A nanobody against Chryseobacterium D-lactate dehydrogenase

The surface covered by this nanobody lay on short helices and the adjoining loops of D-lactate dehydrogenase from Chryseobacterium. It combined acidic side chains with an exposed tyrosine, a serine and a few leucines. All structures and outcomes here were computed, so statements about binding are predictions with no measured affinity behind them.

Target sequence, possibly a single domain of the enzyme: MKVIIYNINQEDKKLLALANRKKHKITIITSPLDETTVYFADSKDVVILTDHISPEIIELLSSLNIKYLLFDSDELSPAETSLIKNKGFTFIQIKNSDQKPKAFQIIDILDEWEKSDKDHSERK

Starting nanobody: QVQLVESGGGLVQVGGSLRLSCVVSGSVSKLLLMGWYRQAPGKRREMVADIYISGLAKYAGSVKGRFTISRDNAKKTSYLQMNNVKPEDTGVYYCRLISRGKYWGQGTQVTVSS

Modelled complex:
Amino acid sequence: MKVIIYNINQEDKKLLALANRKKHKITIITSPLDETTVYFADSKDVVILTDHISPEIIELLSSLNIKYLLFDSDELSPAETSLIKNKGFTFIQIKNSDQKPKAFQIIDILDEWEKSDKDHSERK
Amino acid sequence: QVQLVESGGGLVQVGGSLRLSCVVSGSVSKLLLMGWYRQAPGKRREMVADIYISGLAKYAGSVKGRFTISRDNAKKTSYLQMNNVKPEDTGVYYCRLISRGKYWGQGTQVTVSS
Repeated sequence: MKVIIYNINQEDKKLLALANRKKHKITIITSPLDETTVYFADSKDVVILTDHISPEIIELLSSLNIKYLLFDSDELSPAETSLIKNKGFTFIQIKNSDQKPKAFQIIDILDEWEKSDKDHSERK
Repeated sequence: QVQLVESGGGLVQVGGSLRLSCVVSGSVSKLLLMGWYRQAPGKRREMVADIYISGLAKYAGSVKGRFTISRDNAKKTSYLQMNNVKPEDTGVYYCRLISRGKYWGQGTQVTVSS
């Protein structure tokens, strides 16, 4: 899958590269996701976020036909969740502490979504 | 190189109408958001209207019901129709673009006279 991730720390960046093993095409943006950087998500399948997402950014991502959102954050409000669902995104939050390292959790989710896309495509 | 060129500014009487245009030139892919901001003397630049590539438009409360933003994607142009203008609408109006980056026009003066 084509993946973009914003504002990742250096430790997670290195571990993500190891866990991915050239499986997915991962683009890393060192800046936060905002009005000036949202364009880089164009033509991607998955956006990975470490920060809050505003309604304006959700609308912009929807205009880019992004299908998947992955949140590396424990704090989505019910309002944010509802807005994301209303725009038709499939999304998941990464849970901390009782799981494998975040980088490997990310790859497992990406693999699961890629499998789901293939199964959906093959039904036609 | 991306350029934003505003036109249609000038002098307008209270209660009158004016139409601003912004043409995007240069090599751009998607025009994700086109918008208008304004700045009165001694004040911060403030949002007036935004229009998303989806057609969704948003307005500042002070202009809602009086101003209309629209866009022509084929012409890479946004329009701000200003109706029933008030003295507080006086300022420099800047075109804004979100595409590959965030871009601003040079501004066009709108002056509302009584």

Residues were numbered sequentially along each chain, with no antibody numbering scheme. In the starting model, the binder's CDR1 loop lay against target Y39, D42 and L64. CDR2 covered the helix bearing target E56, E59, L60 and S63. From CDR3, R96 and K102 formed salt bridges with target E35, I98 packed against that same glutamate, and R100 rested on target Y39. Each variant was made from the running best and compared with it. Every change named below was in the binder.

1. L31M replaced a CDR1 leucine that had no steady contact with the target. Predicted binding was essentially unchanged, and the starting design remained the running best. The methionine made no steady contact either, so exchanging one hydrophobic side chain for another probably mattered little here.

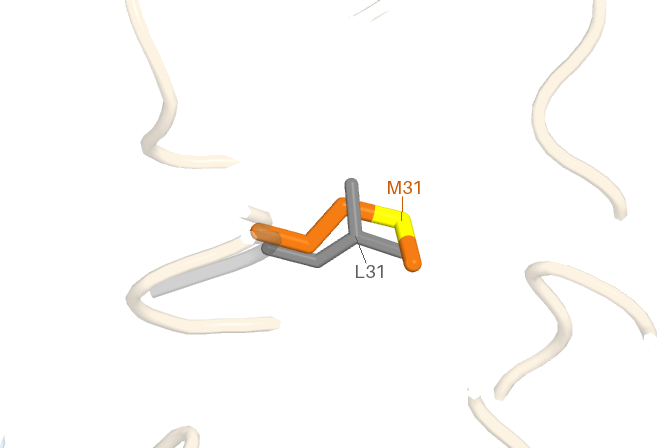
L31M, with no target residue near enough to draw; close-ups show the old side chain in gray, the new one in orange and target residues in blue. Throughout, dashed lines are the polar contacts of just the one model drawn; some don't hold up in repeat predictions, and the text doesn't count them.

2. I98P changed the CDR3 isoleucine that packed against target E35. The result was a large predicted loss, and the variant was dropped. It could not be placed on the target with confidence. Proline restricts the backbone and lacks an amide hydrogen, so it may have distorted the stretch that also presented binder R96 and K102 to E35.

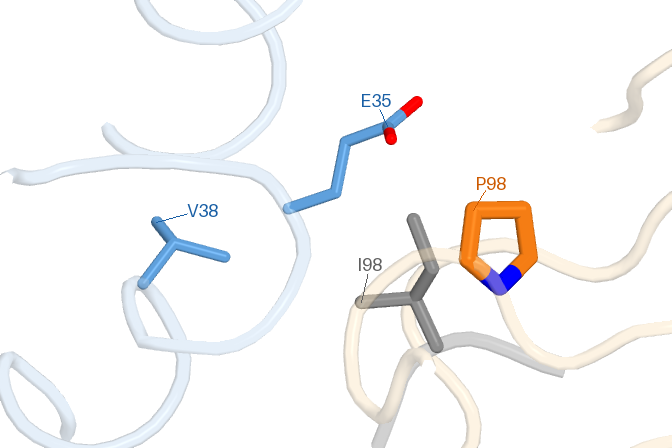
I98P overlaid on the running best's pose, with target E35 and V38.

3. S54Q lengthened a CDR2 residue whose serine was hydrogen-bonded to target E59. This was predicted to weaken binding greatly and was not kept. No reliable binding pose emerged. Glutamine can also donate a hydrogen bond, but its polar group sits farther from the backbone, and the gap to E59 may have suited only a short side chain.

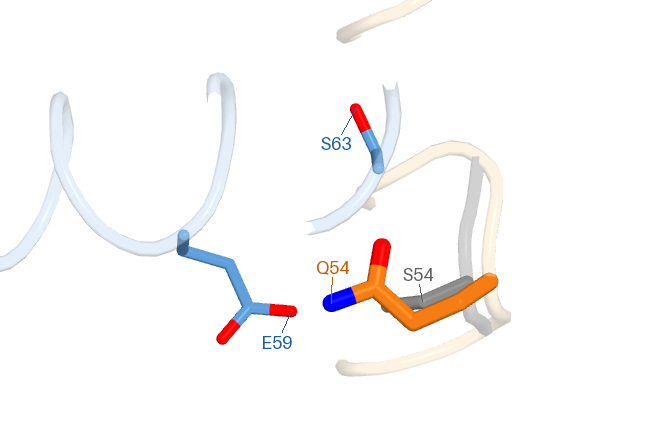
S54Q superimposed on the running best's pose, beside target E59 and S63.

4. L56W put a tryptophan in place of the CDR2 leucine that packed against target E59. The modelled interface improved, and this variant became the running best. W56 lay across target P55, E56 and E59, although binder I53 lost its packing against target S63. The broad indole ring likely covered the proline and the nonpolar stems of the glutamates more fully than leucine could.

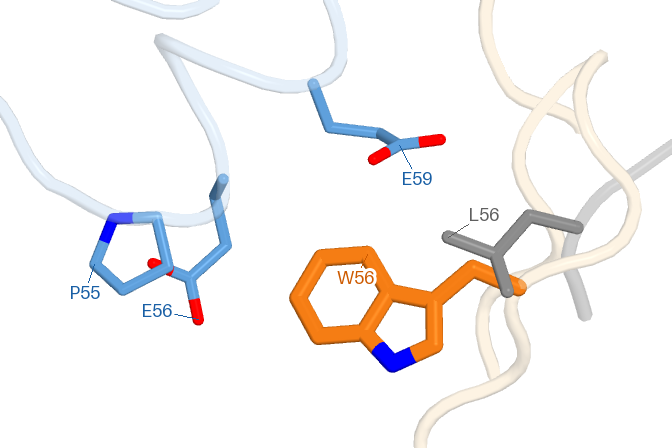
L56W with target P55, E56 and E59.

5. I53L altered a CDR2 isoleucine that by then only grazed target S63. The variant was expected to be a stronger binder and was carried forward. L53 packed against S63, recovering the contact lost in variant 4. Leucine branches one carbon farther from the backbone than isoleucine, which may have put its bulk within better reach of the serine.

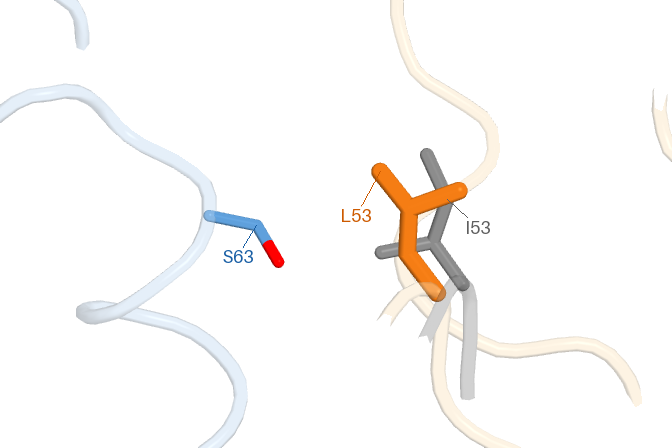
I53L beside target S63.

6. A57T changed a CDR2 alanine that made no steady contact with the target. It brought a predicted gain and joined L56W and I53L in the running best. T57 had no steady target contact either, so the contacts did not explain the result. An effect on the backbone between binder W56 and K58 was one untested possibility.

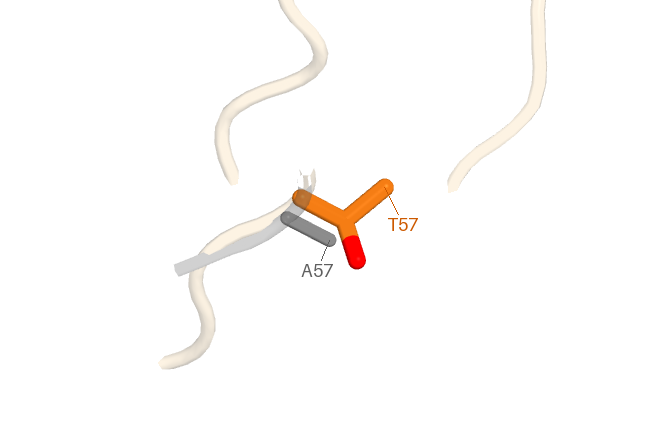
A57T, with no target residue close enough to be shown.

7. L31M was tried on the updated running best, where the CDR1 leucine still had no steady target contact. The modelled interface neither improved nor deteriorated appreciably, and the change was left out. M31 again stayed clear of the target. Binder S29 stopped packing against target Y39, apparently at little cost.

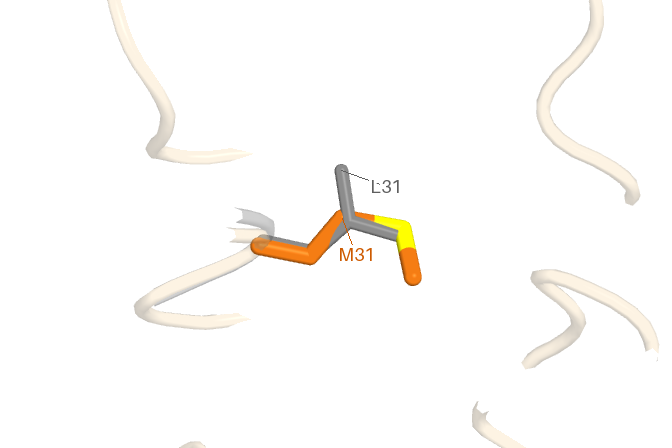
L31M in the updated design, with no target residue within drawing range.

8. S29T added a methyl group to the CDR1 serine that both hydrogen-bonded to target Y39 and packed against it. Binding was predicted to stay about the same, so the serine was retained. T29 kept the hydrogen bond but not the packing. As in variant 7, close packing between this position and the tyrosine seemed dispensable.

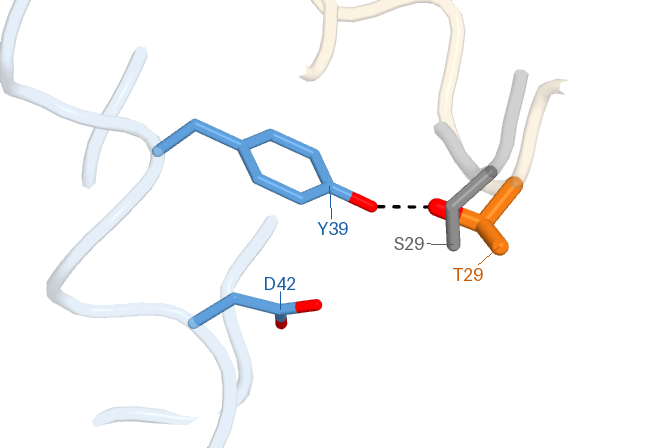
S29T with target Y39 and D42.

9. I98Y placed an aromatic ring in CDR3, where isoleucine packed against target E35. The modelled interface deteriorated sharply, and the variant was discarded. Yet Y98 packed against target E35 and V38 and hydrogen-bonded to the backbone of E35, so the contacts alone did not account for the loss. Together with the proline result, this suggested a position sensitive to shape, where a bulky ring might make new contacts while straining the overall fit.

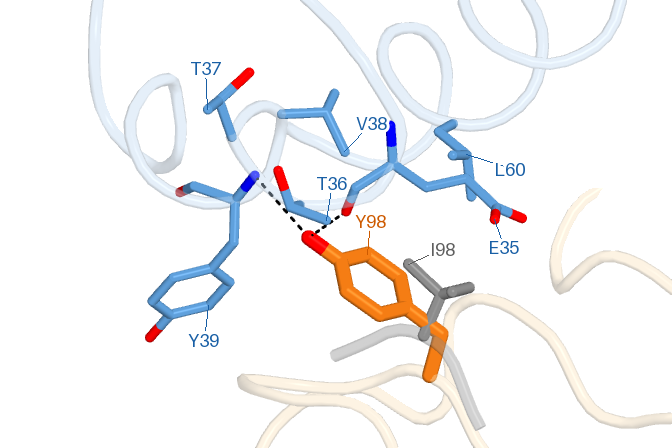
I98Y among target E35, T36, T37, V38, Y39 and L60.

10. W56S shrank the CDR2 tryptophan that lay across target P55, E56 and E59. This variant was expected to be a weaker binder, and tryptophan stayed. S56 hydrogen-bonded to target E59 and K87, but the ring's packing was gone. Elsewhere, binder K30 lost a hydrogen bond to the backbone of target S63, Y52 its packing against target E56, and S54 its hydrogen bond to target E59. With both leucine and serine behind tryptophan, broad coverage appeared to matter more here than exposed polar contacts.

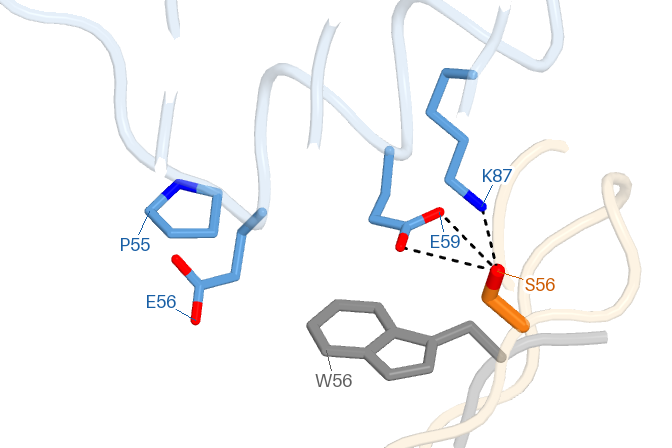
W56S with target P55, E56, E59 and K87.

11. K30D reversed the charge of the CDR1 lysine that formed a salt bridge with target D42 and a hydrogen bond to the backbone of target S63. A large predicted loss followed, and the running best stood. The model gave no dependable placement for the variant. Aspartate could replace neither interaction, and it probably brought a repelling charge toward D42.

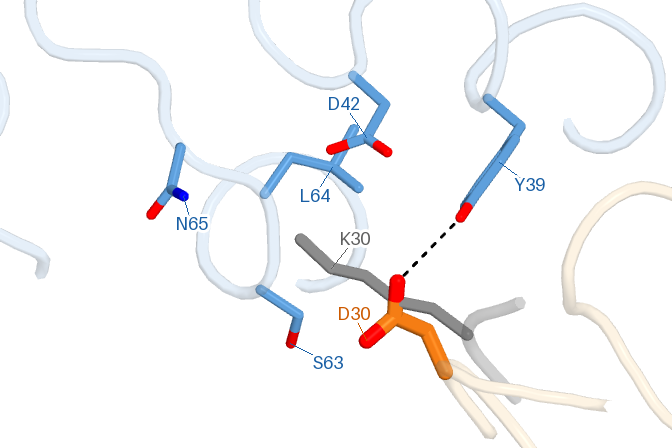
K30D with target Y39, D42, S63, L64 and N65.

12. Y52K exchanged the CDR2 tyrosine, which packed against target E56, E59 and L60, for a lysine. The variant was expected to be a far weaker binder and was set aside. Its position on the target was uncertain. A positive charge could in principle complement the glutamates, but a thin, flexible chain likely could not fill the space the ring had occupied against the helix.

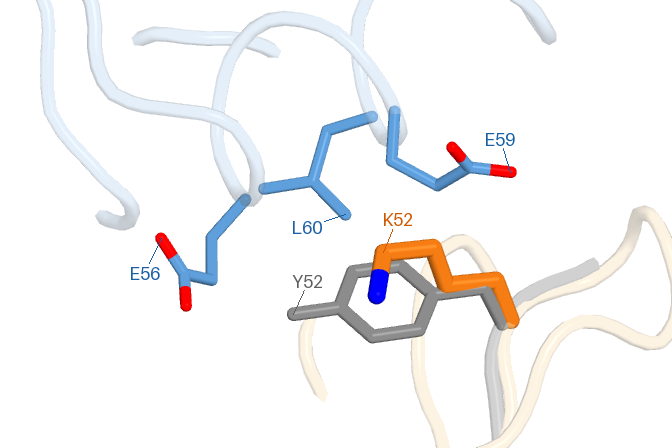
Y52K laid onto the running best's pose, with target E56, E59 and L60.

13. K58Y replaced the lysine at the end of CDR2 that formed a salt bridge with target E56. The change was predicted to weaken binding severely and was not adopted. No convincing pose was found. Tyrosine removed the positive charge and added a rigid ring, and either could have been responsible. The benefit of an aromatic residue at position 56 did not extend to this nearby site.

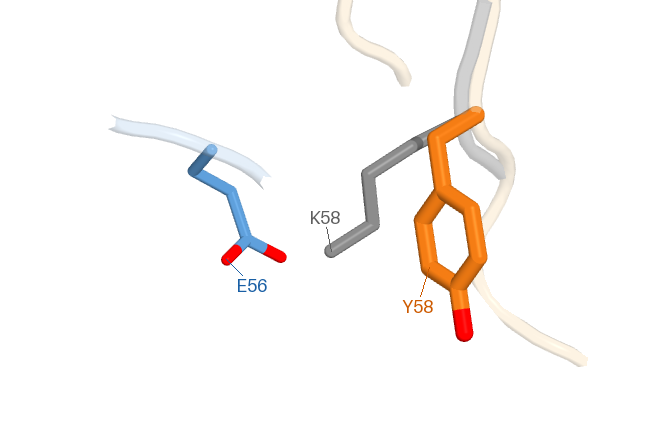
K58Y overlaid on the running best's pose, next to target E56.

14. S29G and L31M were made together in CDR1, where S29 hydrogen-bonded to and packed against target Y39 and L31 had no steady target contact. The pair was predicted to strengthen binding, and both changes entered the running best. G29 only brushed Y39 and M31 remained out of contact, but binder K30 now packed against the tyrosine. Glycine's small size and backbone freedom may have let the loop settle closer. L31M alone had been neutral, but S29G was never tested alone, so an effect of glycine could not be separated from one of the combination.

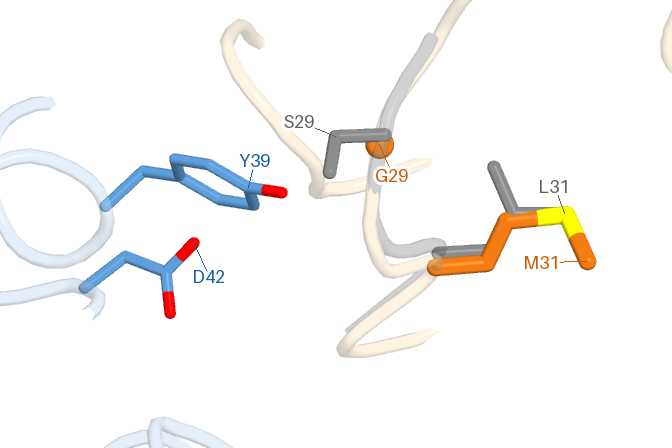
S29G and L31M with target Y39 and D42.

15. Y52I substituted a branched aliphatic residue for the CDR2 tyrosine lying against target E56, E59 and L60. The predicted loss was large, and tyrosine was kept. As with lysine at this position, the variant had no trustworthy pose. Hydrophobicity alone appeared insufficient, which pointed to the reach and flat shape of the ring, or possibly its hydroxyl.

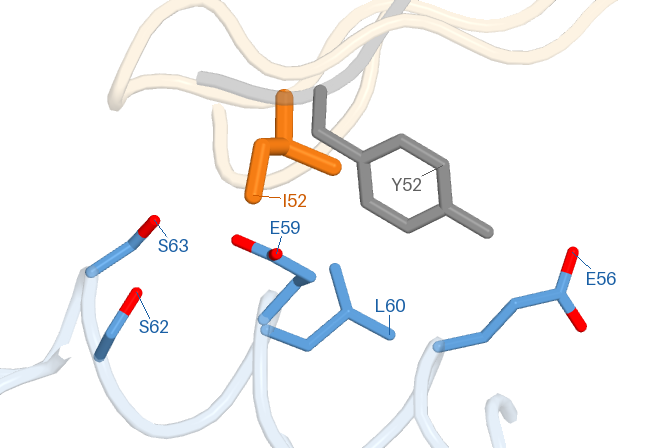
Y52I superimposed on the running best's pose, with target E56, E59, L60, S62 and S63.

16. L32M changed the CDR1 leucine that packed against target Y39 and L64. The modelled interface deteriorated, and the change was not carried forward. M32 kept those contacts and also reached target S63, but binder K30 lost its packing against Y39. The longer, more flexible methionine may have fitted this hydrophobic spot less snugly and shifted the neighbouring lysine.

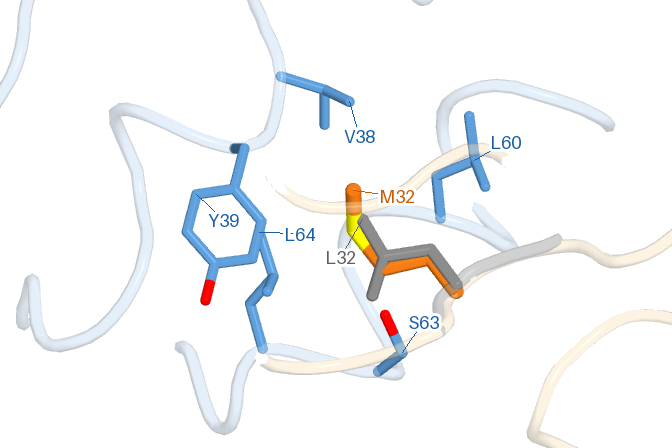
L32M among target V38, Y39, L60, S63 and L64.

17. K30N put a short, neutral amide in place of the CDR1 lysine. That lysine packed against target Y39, hydrogen-bonded to it through its own backbone, paired with target D42 and hydrogen-bonded to the backbone of target S63. The variant was expected to bind much more weakly and was dropped. N30 made only glancing contact with Y39 and S63, and the salt bridge was gone. Since a neutral residue also fared badly, repulsion was probably not the whole explanation for K30D; both replacements lacked lysine's length and positive charge.

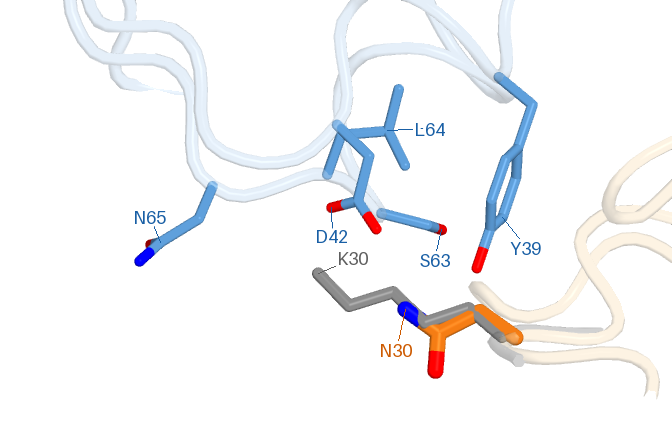
K30N with target Y39, D42, S63, L64 and N65.

The best design overall was variant 14, which carried S29G, L31M, I53L, L56W and A57T. It was expected to be a far stronger binder than the starting nanobody, and its interface was modelled with confidence.

Final nanobody: QVQLVESGGGLVQVGGSLRLSCVVSGSVGKMLLMGWYRQAPGKRREMVADIYLSGWTKYAGSVKGRFTISRDNAKKTSYLQMNNVKPEDTGVYYCRLISRGKYWGQGTQVTVSS

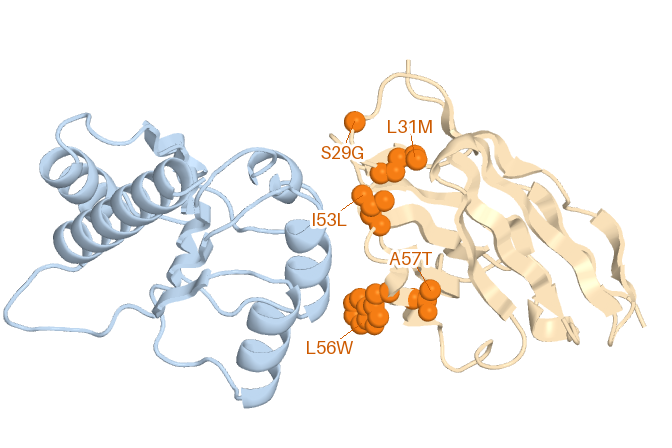
The whole final complex, with the target in pale blue, the binder in pale orange and the side chains that differ from the start as orange spheres.

The predictions favored a binder that met this target's acidic side chains with long, positively charged residues. Binder K30 paired with target D42 and K58 with target E56, and every replacement tried for either brought a large predicted loss. Binder R96 and K102 paired with target E35, while R100 packed against target Y39 and L33 against target L60, but these positions were never varied.

Along the helix from target P55 to S63, the predictions favored aromatic cover from binder Y52 and W56, leucine at 53 against target S63, and a small hydrogen-bonding serine at 54 for target E59. Leucine was preferred at binder position 32, against target Y39 and L64, and isoleucine at 98, against target E35. Threonine at 57 and the pairing of G29 with M31 also helped, apparently indirectly.

The changes to avoid, on these predictions, were removing the lysines at 30 and 58, giving up the rings at 52 and 56, lengthening the side chains at 32 and 54, and putting proline or tyrosine at 98. New contacts at a changed residue did not guarantee a predicted gain, and the fit of its neighbours seemed to matter as well.